Interviewer: This site on the DUF4830 domain-containing protein of Paenibacillus thiaminolyticus mixes greasy side chains with charged and polar ones. How does a binder cover the first kind while satisfying the rest?

The target sequence is: MNRKISILRIALLFVSMFAGFHYWNDHRERSFTDLVSYPSNDFLSIGFRLNKPLDHSVSEWVSSEAEAATELMQFLGQYRLKKIGEADFRQFVGNRLFEFTISSSHSNPVIVHASENFVHILAGHYYKVVNGPIDVGWIKQFDEKHQSKKTGQ

The starting minibinder, 94 residues long, is: SGKVYVLKKPEGYDFKVFSSSEKMILDILKQVSKKILAFTHSEESPDGGYILIIRAKIKSPDEVIKIIEEVFKKYGEKADIEFISEDEDEEVLG

Predicted structure:
């Protein structure tokens, strides 16, 4: 009798801890680079797009230089992301700032759409930038640095 | 089947690929990236599908078209290729 009750209580504790762990794991903050990673030895190209709504224009470029992708990931690595629901994300999606695509020879490409405060990873999830906003000035300088190089535009 | 628009530009070709499958879009992007250096851009269609835009400075669209057709075939679908003009482009390539 007491042994069966004790076993049931232990099982309830494991179920509760398991449920609590999964909830925490799904809602915990993660670094940008934990969620957006690519095998550097397989790198083929990075494509980048910056929306310039005040100018009614868009900057687009592509580079086979791995340094561009490394530079971007080092910058974005300072930001932390928390998963949010698709409905919450869609309320804010109209303020897209930039997008990038990292292509690899043996892995699926990574496609990211970002605003100052929200991130969508294609074939993945929607996120809020917890320690945002993302530094727009840096993004603009990054774009200018690489758009002056010859690209496949 | 899925629709694919091809636009000839002075500097090369643009491709707009419509698909209901994220996996297909990613596979097309992967295979194209192995062959050419091209700018790519993807987004969700208002109807819930996916759009892949490829902008490439190439002299002929044939290799990219072949890649797109091979991936569609892999997914059990047929690519419906349509060549468009710049006037039609504004309606299609948003």
């Amino acid at each position: 009798m007491n042994r069966k009750i004790s076993i049931l209580r232990i099982a309830l504790l494991f179920v509760s801890m398991f449920a609590g762990f999964h909830y925490w794991n799904d809602h915990r903050e993660r670094s940008f680079t934990d969620l957006v990673s690519y095998p550097s030895n397989d790198f083929l190209s990075i494509g980048f797009r910056l929306n310039k709504p005040l100018d009614h224009s868009v900057s687009e470029w592509v580079s086979s230089e791995a340094e561009a992708a490394t530079e971007l990931m080092q910058f974005l690595g300072q930001y932390r992301l928390k998963k949010i629901g698709e409905a919450d994300f869609r309320q804010f999606v109209g303020n897209r700032l930039f997008e990038f695509t990292i292509s690899s020879s043996h892995s699926n490409p990574v496609i990211v759409h970002a605003s100052e405060n929200f991130v969508h990873i294609l074939a993945g999830h929607y996120y809020k930038v917890v320690n945002g906003p993302i530094d727009v000035g840096w993004i603009k300088q990054f774009d200018e640095k690489h758009q002056s190089k010859k690209t496949g535009q | 089947s899925g629709k694919v628009y091809v636009l000839k530009k002075p500097e090369g070709y643009d491709f707009k690929v419509f698909s209901s499958s994220e996996k297909m879009i990613l596979d097309i992007l992967k295979q194209v990236s192995k062959k050419i250096l091209a700018f790519t851009h993807s987004e969700e269609s208002p109807d819930g599908g996916y759009i892949l835009i490829i902008r490439a400075k190439i002299k002929s669209p044939d290799e990219v078209i072949k890649i797109i057709e091979e991936v569609f075939k892999k997914y059990g679908e047929k690519a419906d290729i349509e060549f468009i003009s710049e006037d039609e482009d504004e309606e299609v390539l948003g």

Designer: We can compare variants with the parent sequence, meaning the best design so far. All structures and binding effects here are predicted by computer, and none is measured in a laboratory.

Interviewer: The first round changes the binder's L to Q at position 26 and A to P at position 38. What happens?

Designer: The pair ranks far worse. In the parent's first helix, L26 rests against target P109 and I111, while A38, in the third strand, grazes target V62. The variant has no reliable bound model. Glutamine may spoil a greasy contact and proline may distort the strand, but their effects cannot be separated.

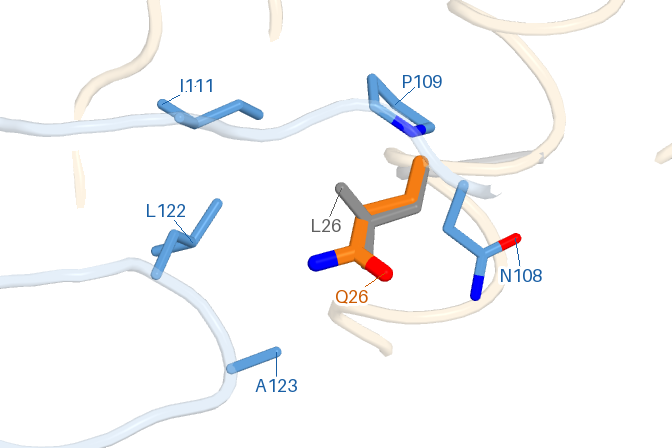
L to Q at position 26, overlaid on the parent's pose near target P109 and I111, with the old side chain gray, the new one orange and target residues blue. Dashes in these pictures mark polar contacts in a single prediction; only those that persist from model to model count as bonds in the text.

Interviewer: What about K to M at position 57, in a loop?

Designer: It is predicted to be harmless, without improving anything. Lysine touches target Q153 and methionine finds no lasting partner, so that contact seems dispensable.

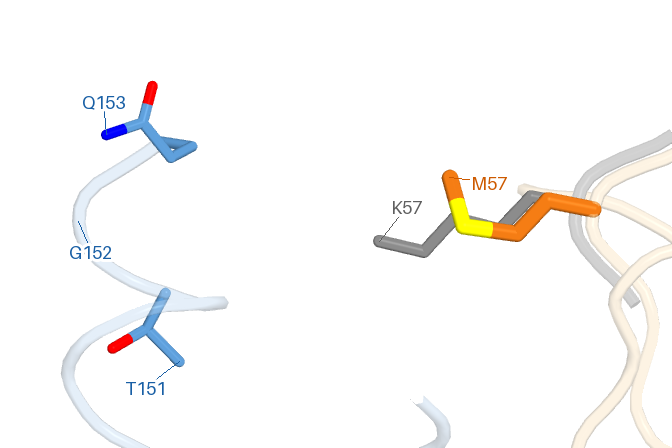
K to M at position 57, near target G152 and Q153.

Interviewer: And S to G at position 42, with A to Q at position 56?

Designer: That ranks worse. Glycine keeps the backbone hydrogen bond to target H113, and neither residue at 56 steadily contacts the target. The cost might lie within the binder, through a looser third strand or a crowded fourth.

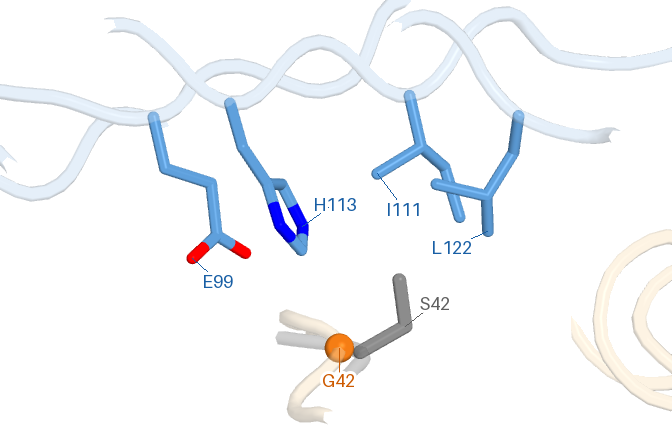
S to G at position 42, near target E99 and H113.

Interviewer: Suppose the replacement is S to L at position 42, alone.

Designer: It ranks better and becomes the parent sequence. Leucine retains the backbone bond to target H113 and adds packing against target I111 and L122, a plausible hydrophobic benefit. Elsewhere, binder L26 and L29 lose contact with I111, while binder K34 gains a hydrogen bond to the backbone of target S105.

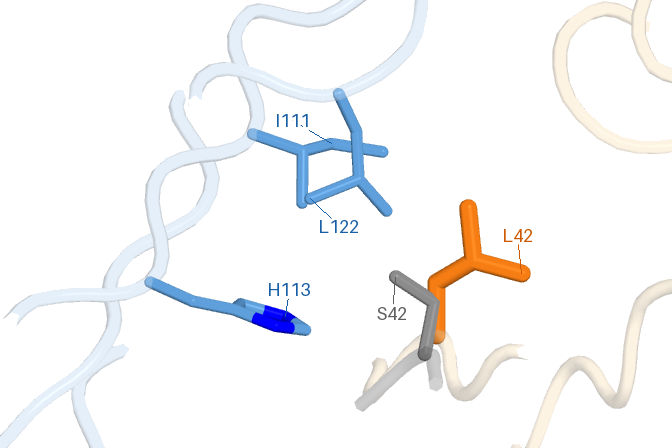
S to L at position 42, with target I111, H113 and L122.

Interviewer: How does A to I at position 38 fare?

Designer: It is predicted to be harmful. Isoleucine only skims target V62, as alanine does. Binder K34 loses target S105, and binder L29 trades target T101 for I111. Despite other gains along the helix, the extra bulk may shift the fit unfavorably.

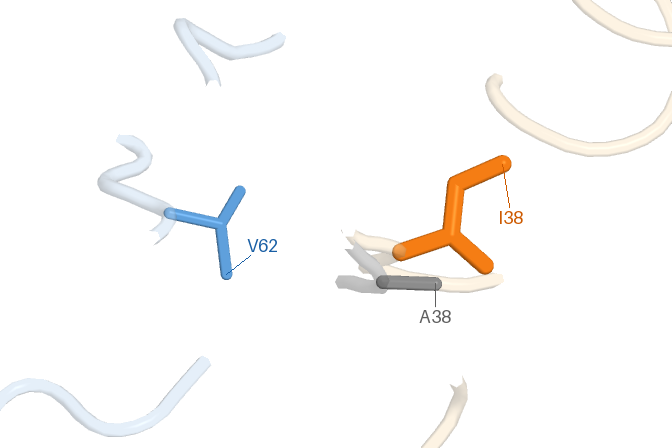
A to I at position 38, beside target V62.

Interviewer: Further along that strand, what does E to I at position 44 do?

Designer: The ranking hardly moves, so the parent stays. Glutamate here only brushes target H120 and Y126, and isoleucine only brushes H120 and L122. It probably buries too little surface to matter.

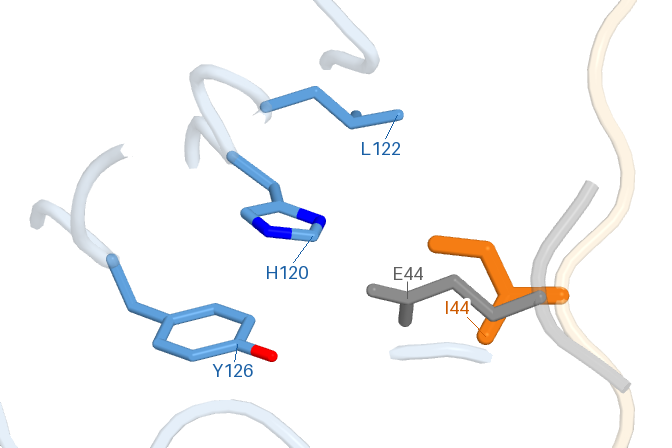
E to I at position 44, near target H120, L122 and Y126.

Interviewer: This round combines S to V at position 19 with L to S at position 42. The result?

Designer: It ranks better, and both replacements carry forward. Binder S42 gives up leucine's packing, but hydrogen bonds to target H113 and, through its backbone, to target E99. Binder E22 gains target H120 and L122, and binder L26 regains I111, while binder L29 and S33 lose some contacts.

Position 19, in the second strand, has no steady target contact before or after. Yet with serine restored at 42, V19 is the only difference from the start, so it accounts for the gain over that design. Valine favors strands and may stabilize the fold, though that is an inference.

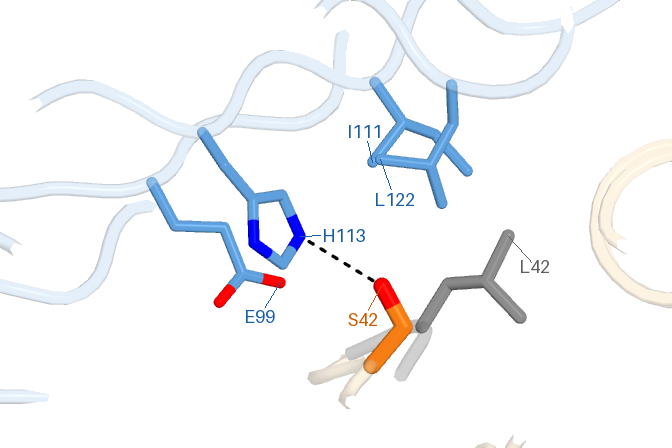
L to S at position 42, with target E99, I111, H113 and L122.

Interviewer: In the first helix, what about K to M at position 30?

Designer: It ranks level with the parent and is not kept. Both side chains lie against target S107 and P109, suggesting that the positive charge is unnecessary.

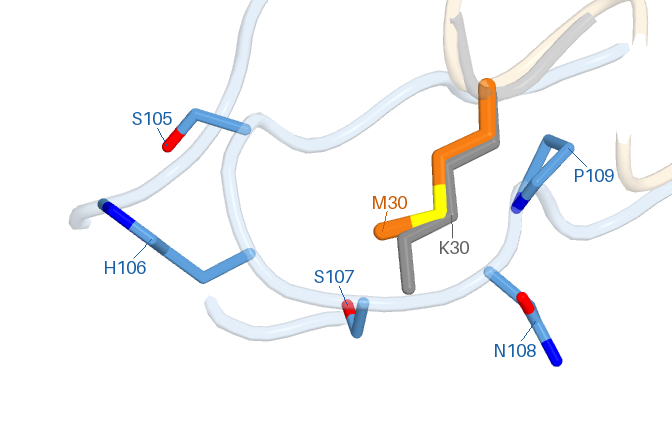
K to M at position 30, near target S107 and P109.

Interviewer: And E to R at position 22, in the same helix?

Designer: This one ranks worse. Glutamate hydrogen bonds to target H120 and the backbone of A123, and packs against L122 and A123. Arginine keeps L122 and bonds to target Y126, but loses both original bonds and brings its positive charge near target R90, where repulsion is likely. Binder S42 also loses its backbone bond to target E99.

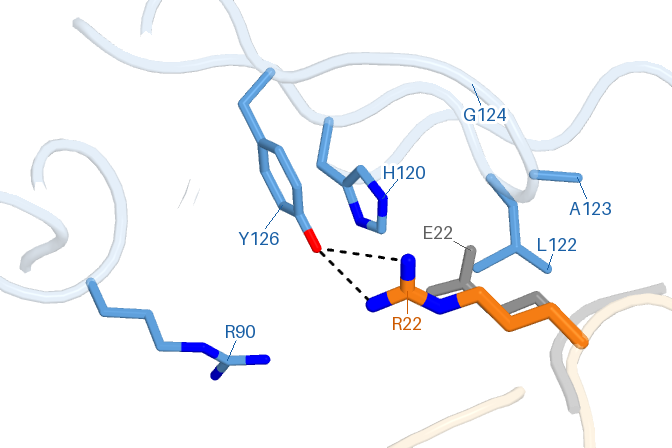
E to R at position 22, with target R90, H120, A123 and Y126.

Interviewer: What follows from F to V at position 39, in the third strand?

Designer: The prediction is neutral, and the parent stands. Valine preserves phenylalanine's contacts with target E60, W61 and V62 but no longer reaches target R49. Binder H41 gains a hydrogen bond to R49, which may compensate.

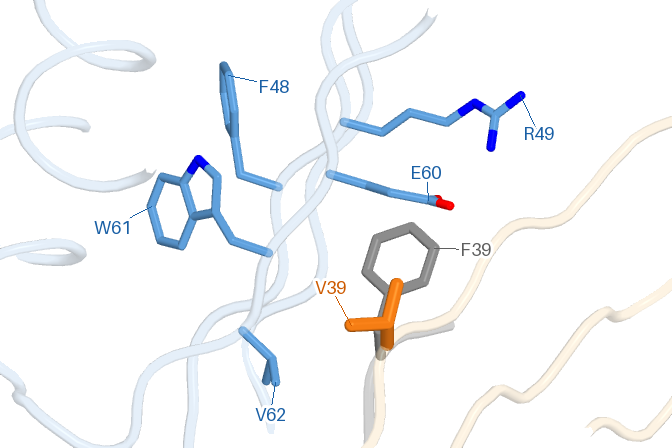
F to V at position 39, with target R49, E60, W61 and V62.

Interviewer: How about E to Y at position 22?

Designer: Tyrosine is predicted to be harmful. Its ring lies against target H120 and L122 but makes neither of glutamate's hydrogen bonds, and the bond from binder S42 to target E99 disappears again. Together with arginine, this suggests that well-placed hydrogen bonds matter more here than bulk.

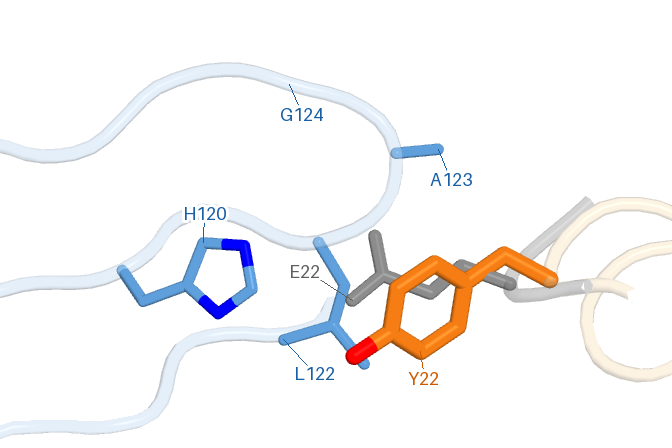
E to Y at position 22, near target H120, L122 and A123.

Interviewer: Take E to S at position 22 together with L to W at position 29.

Designer: That combination ranks far worse. Serine keeps target L122 and the bond to the A123 backbone, but loses H120. Along the helix, tryptophan leaves leucine's partner, target I111, for T101 and P109, and hydrogen bonds to target S103. The lost bond, the bulky ring or both could be responsible. New contacts alone do not guarantee a better design.

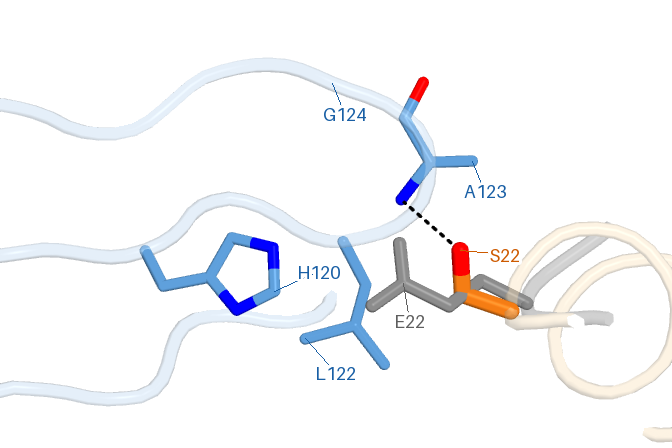
E to S at position 22, near target H120, L122 and A123.

Interviewer: What of K to F at position 23, with F to A at position 39?

Designer: Together they are predicted to be harmless, though neither is adopted. In the first helix, phenylalanine settles against target A123, which lysine scarcely reaches. Alanine keeps target E60 and V62 while losing R49 and W61, and binder H41 again bonds to R49. Either the ring at 39 is dispensable, as valine suggests, or the two effects offset each other.

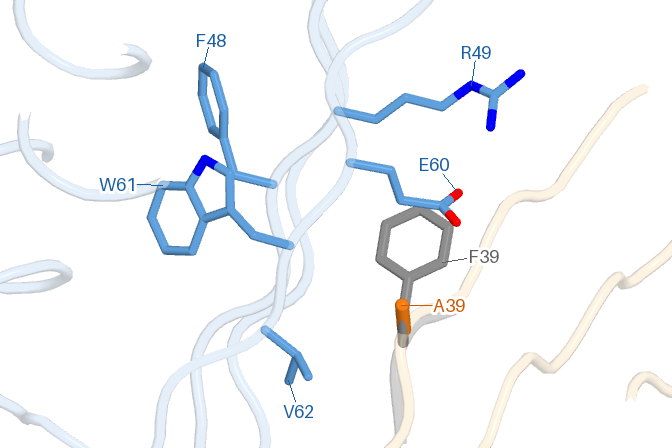
F to A at position 39, with target R49, E60, W61 and V62.

Interviewer: And K to H at position 30, with S to T at position 42?

Designer: The ranking is about the same, leaving the parent in place. Histidine keeps target S107, loses P109 and hydrogen bonds to the backbones of target S105 and S107. Threonine preserves serine's bonds and adds contact with target L122. Binder E22 loses its bond to target H120, possibly cancelling those gains.

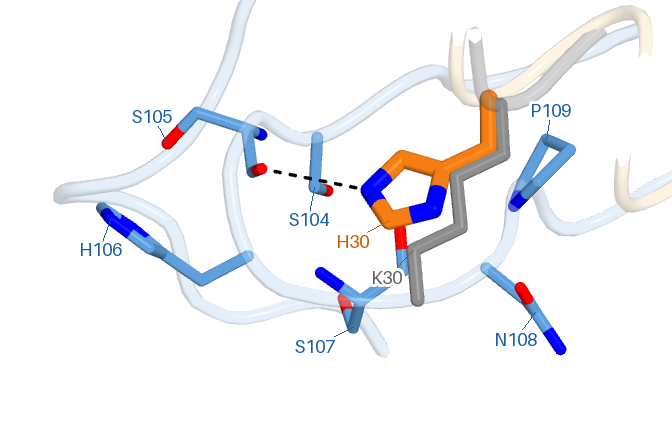
K to H at position 30, near target S105, S107 and P109.

Interviewer: What does K to R at position 30 do?

Designer: It makes no appreciable difference to the ranking, so lysine stays. Arginine retains target P109 and exchanges S107 for packing and a hydrogen bond with N108. This target loop seems to accept several kinds of partner.

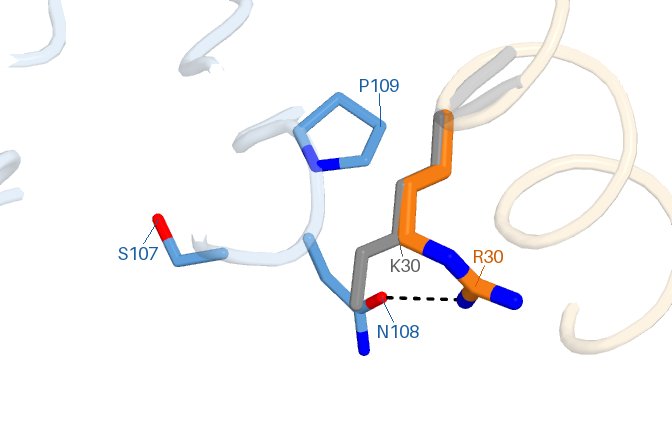
K to R at position 30, with target S107, N108 and P109.

Interviewer: How do I to H at position 28 and L to F at position 93 fare?

Designer: They rank alongside the parent and are not carried forward. These positions, in the first and third helices, have no lasting target contact in either version. Binder L29 picks up target P109 and binder K30 moves from target S107 to N108, with no evident benefit.

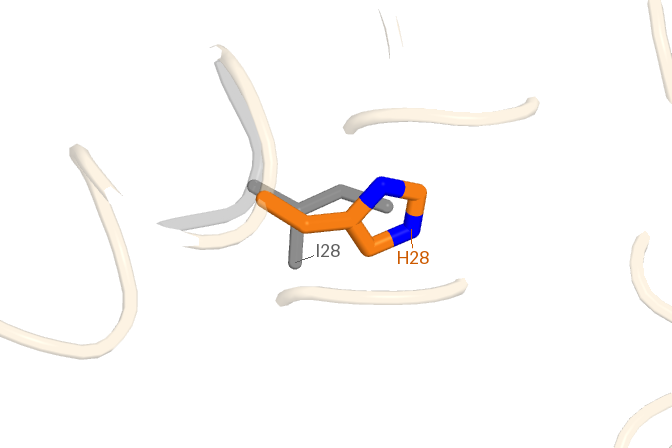
I to H at position 28, with no target residue close enough to draw.

Interviewer: Which design is best overall?

Designer: The one from the seventh round. It ranks far better than the start and has a confidently predicted interface, although its only net replacement is S to V at position 19.

Its sequence is: SGKVYVLKKPEGYDFKVFVSSEKMILDILKQVSKKILAFTHSEESPDGGYILIIRAKIKSPDEVIKIIEEVFKKYGEKADIEFISEDEDEEVLG

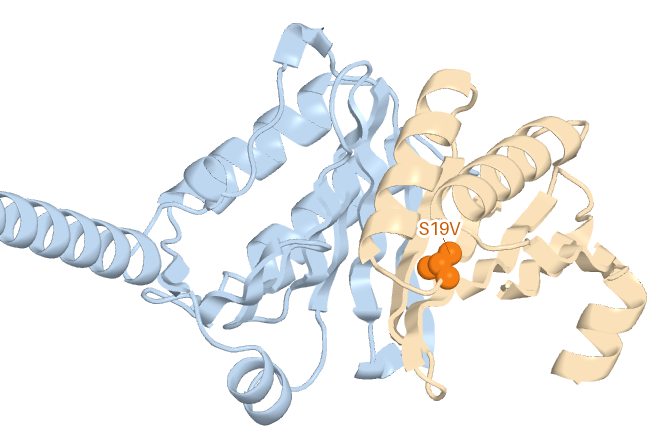
The whole final complex, with the target pale blue, the binder pale orange and the S to V replacement at position 19 as orange spheres.

Interviewer: So what does this target want from a binder?

Designer: The predictions favor glutamate at binder position 22, hydrogen bonding to target H120 and the A123 backbone. The best model also puts binder L26 and L29 on the greasy patch around target I111, although neither is varied alone. Binder L37 and F39 cover target V62, binder H41 and S42 bond to target E99 and H113, and binder E44 and R55 form salt bridges with target R90 and E60, respectively.

Position 42 accommodates serine, leucine or threonine in the settings seen, 39 can be smaller, and 30 takes varied chemistry. Away from the contacts, valine is favored over serine at 19, perhaps because it supports the fold. The predictions argue against arginine or tyrosine at 22 and isoleucine at 38. They also disfavor three pairs, without singling out either member: Q26 with P38, G42 with Q56, and S22 with W29.